Scientist: What surface does this nanobody cover on its target, a plant X8 domain?

The target sequence is: MLKDNNEVKTWCIAKPSSNETALSNNLQYACDNEMVDCGILEEGNACFCPNTLINHASIAMNLYYQANGHNYWDCDFMKSGLITISDPSYGDCKY

The starting nanobody is: DVQLQASGGGSVQAGGSLRLSCVASQNTFRFYSMGWYRQVPGSQRERVALILFSTLMYAGSVEGRFTISRDNAKNSIYLQMNNLKPEDSAVYYCRAKDKKTYWGQGTQVTVSS

Predicted structure:
Amino acid sequence: MLKDNNEVKTWCIAKPSSNETALSNNLQYACDNEMVDCGILEEGNACFCPNTLINHASIAMNLYYQANGHNYWDCDFMKSGLITISDPSYGDCKY
Amino acid sequence: DVQLQASGGGSVQAGGSLRLSCVASQNTFRFYSMGWYRQVPGSQRERVALILFSTLMYAGSVEGRFTISRDNAKNSIYLQMNNLKPEDSAVYYCRAKDKKTYWGQGTQVTVSS
Repeated sequence: MLKDNNEVKTWCIAKPSSNETALSNNLQYACDNEMVDCGILEEGNACFCPNTLINHASIAMNLYYQANGHNYWDCDFMKSGLITISDPSYGDCKY
Repeated sequence: DVQLQASGGGSVQAGGSLRLSCVASQNTFRFYSMGWYRQVPGSQRERVALILFSTLMYAGSVEGRFTISRDNAKNSIYLQMNNLKPEDSAVYYCRAKDKKTYWGQGTQVTVSS
């Protein structure tokens, strides 16, 4: 049973400096989590564009972070994640 | 509800080639990831080659020698394995993923020196 704790909403995003190897591994790691549905990153869905590895990895990292309880370590991703209090959503893509 | 049928394994001499096939019982457009893993007895399955959205990922030990491909019209993925080495000997498993992860039965690859 979940309790409302009135915490400030936070998001996990990929650091701009992340290399492709880190981003690829982060994407797979996050999307392999049983509580994460990365289907929102498929072509035709709101979060598909831009079709870049960093965009898809960043959103997947956030899905993982949200599903696992917003703990600071859930956004570490081998130091490639950044926690933000600013909503990183864009267009129709809701982080 | 998803069945994955892997085939194409066998015995070859080092330096040889094999082509693995995996046919899904469902339209493969539904999966955002499909790939190949391998396992030797006593070890965890390790990623060999993976299609994840538009990204291709290969294990370092097979890069340049193995090529993964997907033919959604045939609901299939393939693994072309060239210049095979004895350390490539393993059971190879096909994997597909949407919200759930699905595994096929393995196909044995044995590379003799």

Colleague: It covers a largely acidic patch of helix and loop. These structures and binding changes are computed from modelled interfaces, not measured. Numbering runs sequentially along each chain, without an antibody scheme.

The nanobody's CDR1 places Y32 against the target's C38, G39 and E42, with a hydrogen bond to the C31 backbone. CDR2 lays greasy side chains around target L27, Q28 and L41, while framework residues Y37 and R47 hydrogen-bond to Q28. In CDR3, R95 forms a salt bridge with target D32.

Scientist: Is the candidate with nanobody mutations F53→E/T55→D an upgrade or a downgrade?

Colleague: A large predicted downgrade, with no reliable placement on the target. The nanobody's F53 rests against target L27, C38, L41 and E42, while its T55 only grazes the surface. Glutamate probably suits neither those leucines nor the like charge of E42, though the aspartate may contribute.

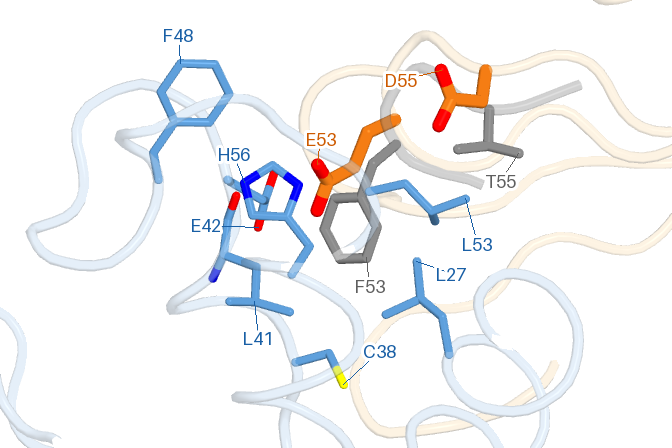
F53→E/T55→D overlaid on the earlier pose near target L27, L41 and E42, with old side chains gray, new ones orange and target residues blue. Only one of the repeated predictions is pictured each time, with dashes for its possible hydrogen bonds; the text follows the consensus of the predictions, so the two can differ.

Scientist: How would you tag L50→Y/K99→Q: better, worse or tie?

Colleague: Much worse in the prediction, and the pose is uncertain. The nanobody's L50 touches target Q28, and its K99 lies against target D37. Tyrosine may crowd the first site, while glutamine removes a positive charge beside an acid.

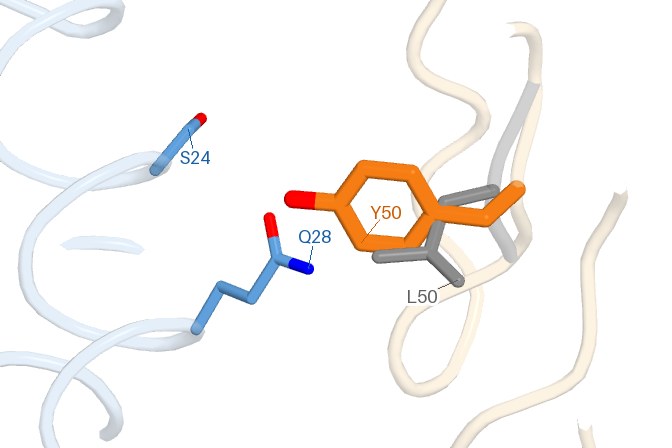
L50→Y overlaid on the earlier pose near target S24 and Q28.

Scientist: What's the binding outcome of F53→V/K97→Y?

Colleague: A steep predicted reduction, without a dependable pose. Valine may be too short to reach the target leucines that F53 covers, and tyrosine removes the charge that the nanobody's K97 holds near target D32. Either could be responsible.

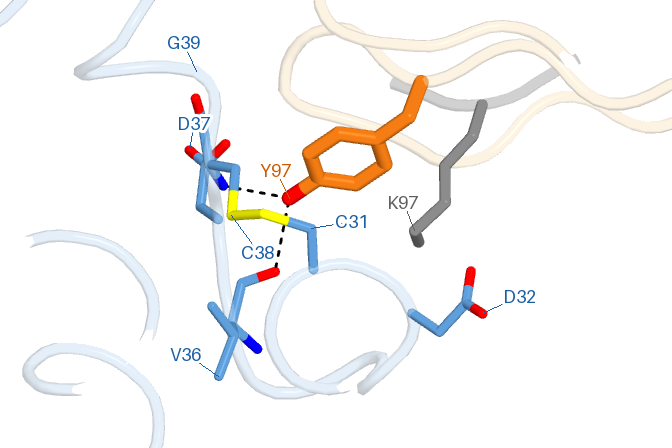
K97→Y with target D32, V36 and D37.

Scientist: Does L50→I/S54→Y reduce binding?

Colleague: Yes, the model has it falling sharply and cannot settle on a placement. Isoleucine changes the shape of the side chain touching target Q28. The nanobody's S54 only brushes target N51, and a bulky ring might not fit there.

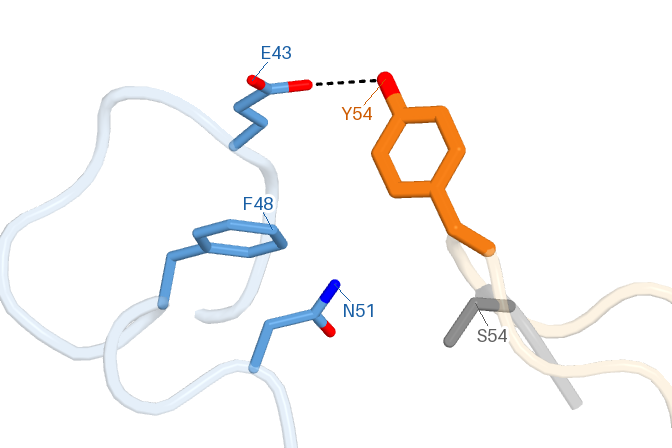
S54→Y with target E43, F48 and N51.

Scientist: True or false: Y32→I/R95→K would outperform the running best.

Colleague: False, it is predicted to underperform badly, with no trustworthy pose. Isoleucine lacks the ring and hydroxyl that Y32 presents to the target's C31 and C38 region. Lysine keeps the charge of R95, but may not reproduce its salt-bridge geometry with target D32.

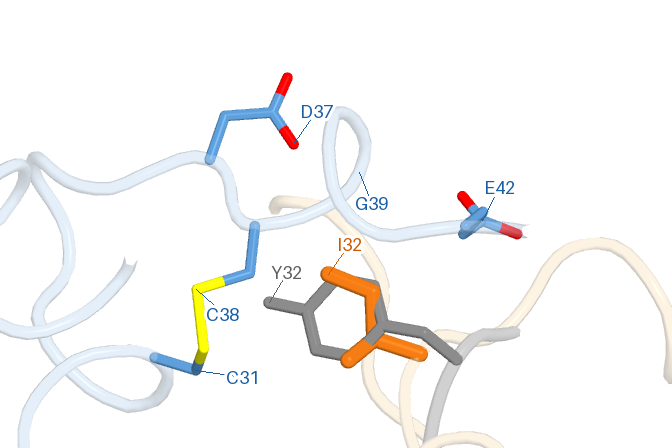
Y32→I overlaid on the earlier pose near target C31, C38, G39 and E42.

Scientist: Would K97→H/K99→R bind less well than the running best?

Colleague: Yes, far less well by the prediction, and its position is unresolved. These nanobody lysines lie against target D32 and D37, respectively. Histidine is shorter and mostly neutral, so it may be the more disruptive mutation, but arginine's bulkier tip could also matter.

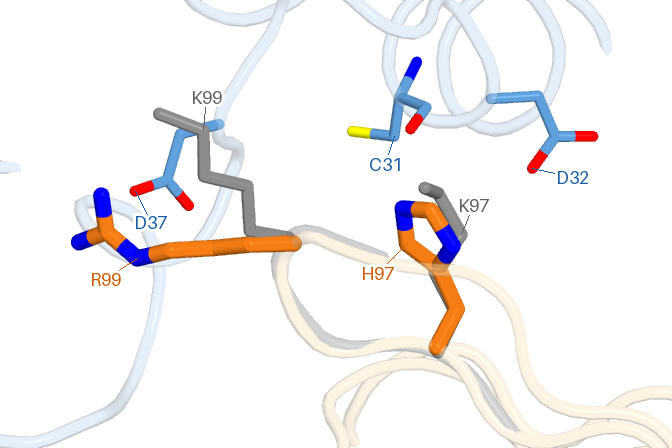
K97→H/K99→R overlaid on the earlier pose near target D32 and D37.

Scientist: Is Y32→L/K99→Y an upgrade or a downgrade?

Colleague: A severe computed downgrade, again lacking a credible pose. Leucine cannot make the hydrogen bond from Y32 to the target's C31 backbone, and tyrosine at 99 offers target D37 no positive charge. Both losses plausibly count.

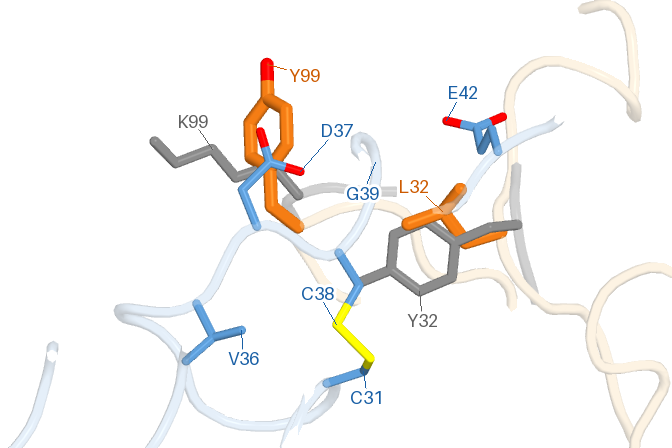
Y32→L/K99→Y overlaid on the earlier pose near target C31, D37 and E42.

Scientist: Better, worse or tie for F53→L/M57→W?

Colleague: Better in the prediction, so it becomes the running best. Leucine at 53 keeps contact with target L27, L41 and E42 but gives up C38. Where methionine touches target S24, tryptophan also reaches Q28 and hydrogen-bonds to N25. The nanobody's L52 gains contact with target C31. The hydrophobic face may fit more snugly, though neither mutation can take sole credit.

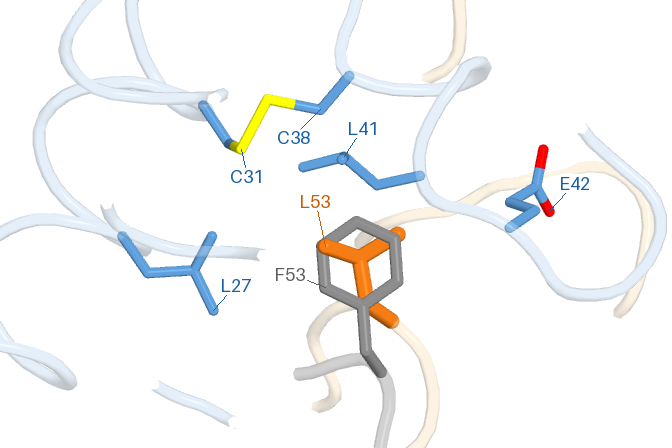
F53→L with target L27, C38, L41 and E42.

Scientist: What happens to binding with Y32→E/L53→F?

Colleague: A major predicted reduction, with no convincing placement. In the running best, Y32 hydrogen-bonds to the target backbone at C31, V36 and C38. Glutamate cannot normally donate such bonds and brings negative charge near target D37 and E42. It is the likelier cause, since the starting nanobody accommodates phenylalanine at 53.

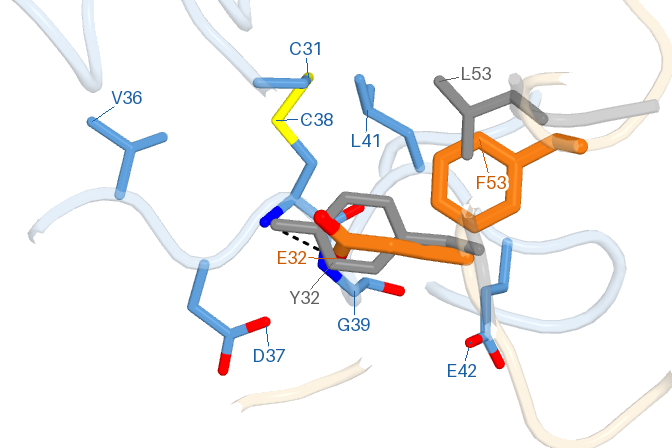
Y32→E/L53→F with target D37, C38, L41 and E42.

Scientist: Does F29→S/T101→V reduce binding?

Colleague: No, predicted binding holds, and the running best stays. Nanobody position 29 only skims target E42 with either side chain. Valine at 101 sits more firmly against target E34 than threonine does. Elsewhere, nanobody Y32 loses its bond to the target's C31 backbone and nanobody R47 stops pressing against target Q28, so gains and losses may cancel.

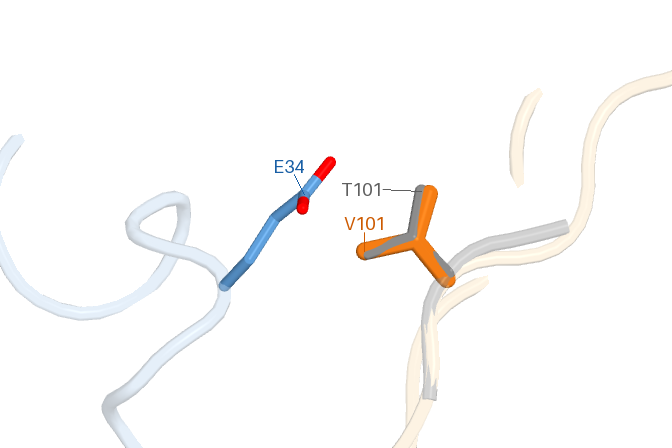
T101→V with target E34.

Scientist: True or false: L52→F/L53→T would beat the running best.

Colleague: False, it is expected to fall far short, and no pose is reliable. Together these nanobody leucines cover target L27, Q28, C31, L41 and E42. Phenylalanine may overfill one site while the small, polar threonine underfills the other.

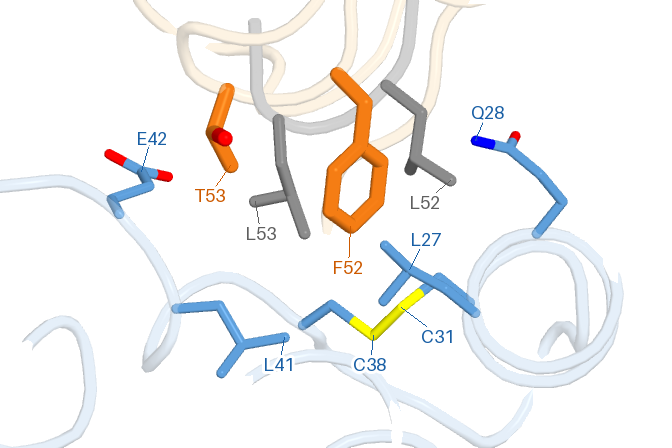
L52→F/L53→T with target L27, Q28, C31 and L41.

Scientist: Would K97→H/T101→K bind less well?

Colleague: Yes, much less well in the model, which cannot place it securely. The nanobody's K97 now hydrogen-bonds to the target's V36 backbone, which histidine may not reach. T101 only grazes target E34, and the chance of a salt bridge from lysine there does not rescue this candidate.

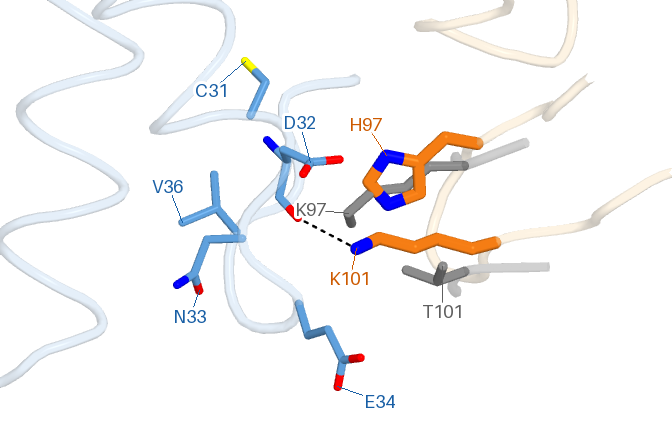
K97→H/T101→K with target D32, E34 and V36.

Scientist: Upgrade or downgrade for M34→K/W57→Y?

Colleague: A predicted upgrade, and both mutations carry forward. Nanobody position 34 has no lasting target contact before or after. Tyrosine at 57 keeps tryptophan's contact with target Q28 but loses S24 and the hydrogen bond to N25. The contacts don't explain the gain, though they suggest that bond is dispensable.

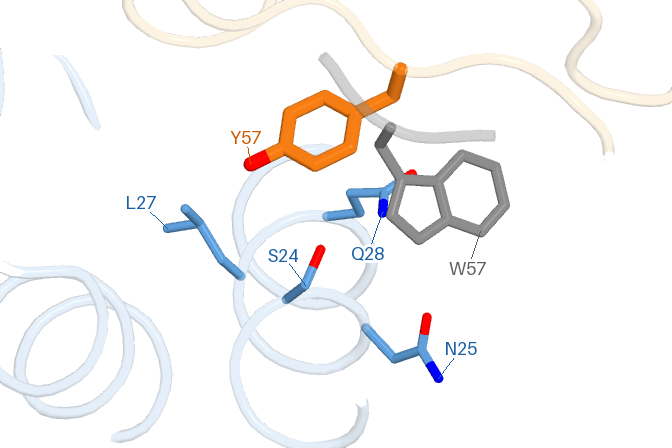
W57→Y with target S24, N25, L27 and Q28.

Scientist: Which tag fits L53→I/Y57→D: better, worse or tie?

Colleague: Worse, by a wide predicted margin. Isoleucine keeps target L41 but trades L27 and E42 for F48 and H56, while aspartate only brushes target S24 and Q28. The nanobody's S54 gains a hydrogen bond to target N51, but its Y32 loses target D37 and the C38 backbone bond, and its Y37 loses a bond to target D32. The nanobody seems to slide away from its anchors.

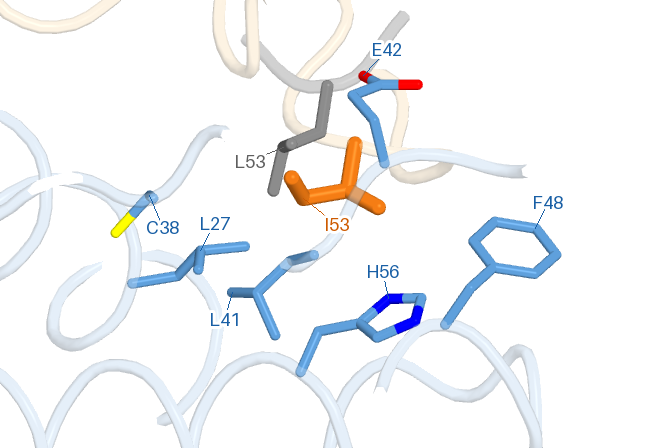
L53→I with target L27, L41, F48 and H56.

Scientist: What's the binding outcome of Y32→W/L52→I?

Colleague: A large computed reduction. Tryptophan stays against the target's D37 to G39 stretch, but loses E42 and exchanges tyrosine's backbone bonds at V36 and C38 for a bond at C31. Isoleucine retains target Q28 while losing L27 and C31. New hydrogen bonds form from nanobody S33 to target D32, and from nanobody T55 and L56 to target Q28, yet apparently cannot make up for the altered fit.

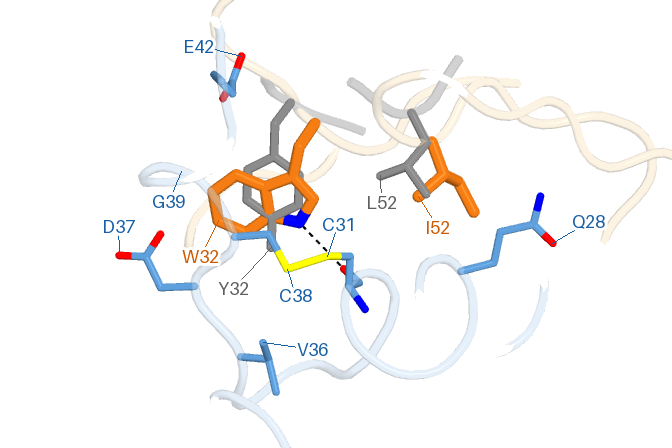
Y32→W/L52→I with target Q28, C31, V36 and C38.

Scientist: Does Y32→F/R95→H reduce binding?

Colleague: Yes, predicted binding drops heavily and the pose becomes doubtful. Phenylalanine keeps the ring of Y32 but lacks its hydroxyl for bonding to the target backbone. Histidine is a poor stand-in for R95, which grips both the side chain and backbone of target D32. The two effects cannot be separated here.

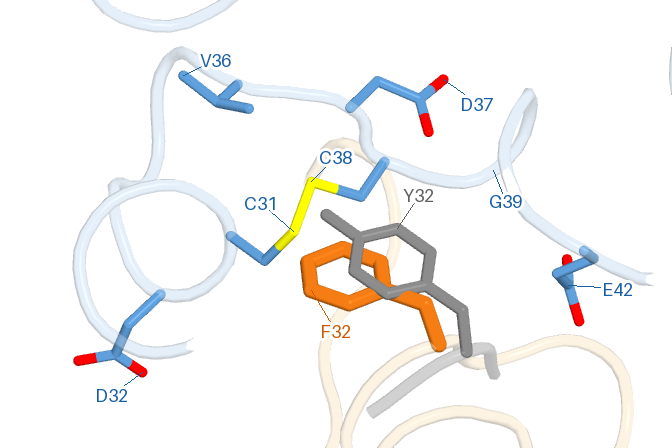
Y32→F overlaid on the earlier pose near target V36, C38 and E42.

Scientist: True or false: L52→R/T101→I would outperform the running best.

Colleague: False, the prediction puts it far behind, with no clear placement. Arginine brings a long, charged side chain to where leucine nestles against target L27, Q28 and C31. That seems the likelier problem, since T101 hardly meets target E34 and valine there is tolerated in an earlier candidate.

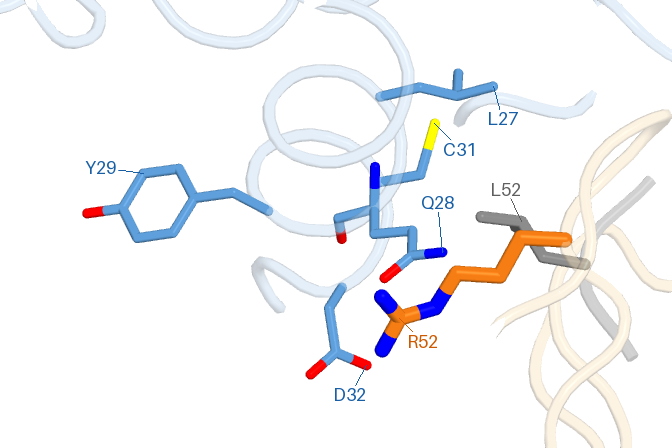
L52→R with target L27, Q28, C31 and D32.

Scientist: Would F29→S/L50→I bind less well than the running best?

Colleague: No, it is predicted to bind better and takes over as the running best. Nanobody position 29 still just skims target E42, and position 50 now makes no stable target contact as either leucine or isoleucine. Direct contacts don't account for the gain. Isoleucine's tolerance here does cast suspicion on its earlier partner, S54→Y, although the background differs.

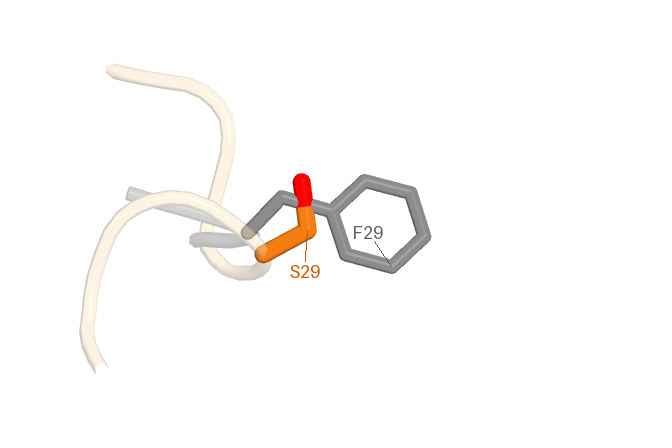
F29→S, with no target residue near enough to be drawn.

Scientist: Is Y57→Q/R95→E an upgrade or a downgrade?

Colleague: A large predicted downgrade. Glutamine keeps contact with target Q28 and adds a hydrogen bond to the S24 backbone. Glutamate, however, loses arginine's salt bridges to target D32 and E34 and its bond to the D32 backbone. The nanobody's Y32 also loses target D37 and its backbone bonds to V36 and C38. Charge reversal beside these acids is the most plausible cause.

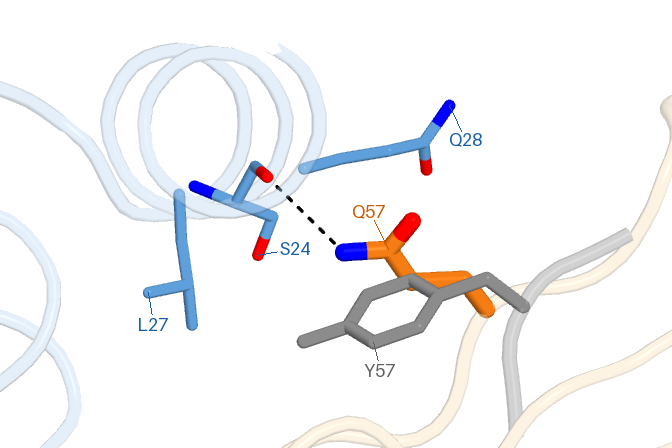
Y57→Q with target S24, L27 and Q28.

Scientist: Which design comes out best overall?

Colleague: The one carrying F29→S/M34→K/L50→I/F53→L/M57→Y. It is predicted to bind far better than the starting nanobody, and its modelled interface is confident.

Its sequence is: DVQLQASGGGSVQAGGSLRLSCVASQNTSRFYSKGWYRQVPGSQRERVAIILLSTLYYAGSVEGRFTISRDNAKNSIYLQMNNLKPEDSAVYYCRAKDKKTYWGQGTQVTVSS

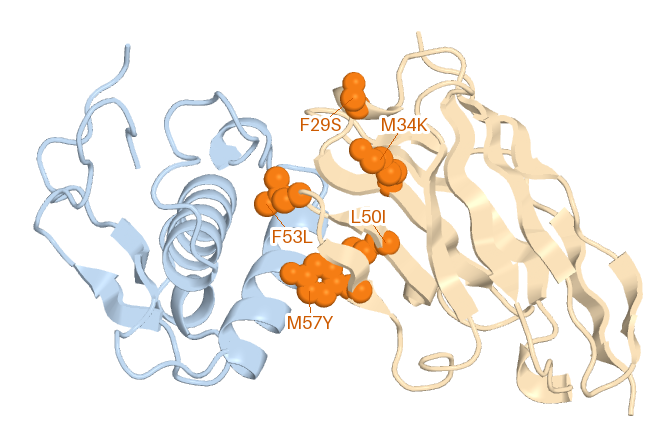
The whole final complex, with the target pale blue, the nanobody pale orange and side chains that differ from the start as orange spheres.

Scientist: So what does this target want from a binder?

Colleague: The predictions favor hydrophobic contact around the target's leucines, with hydrogen-bond donors and positive charge toward its acids. Because the mutations come in pairs, each positional preference is an inference.

On the nanobody, they favor tyrosine at 32, lying against target D37 to G39 and E42 and bonding to the V36 and C38 backbone. Leucines at 52 and 53 cover target L27, Q28, C31 and L41, and an aromatic residue at 57, tyrosine in the best design, rests on target Q28.

Arginine at 95 pairs with target D32 and E34, while the nanobody's Y37 and R47 also engage D32. Lysines at 97 and 99 meet the target's V36 backbone and D37, and threonine at 101 hydrogen-bonds to target E34. Nanobody positions 29, 34 and 50 accept change with little direct contact.

The predictions argue against acidic residues at nanobody positions 32, 53, 57 or 95, against replacing Y32 or the basic CDR3 residues, and against bulky or beta-branched substitutes for L52 or beta-branched ones for L53. They favor preserving these anchors over adding hydrogen bonds at the rim.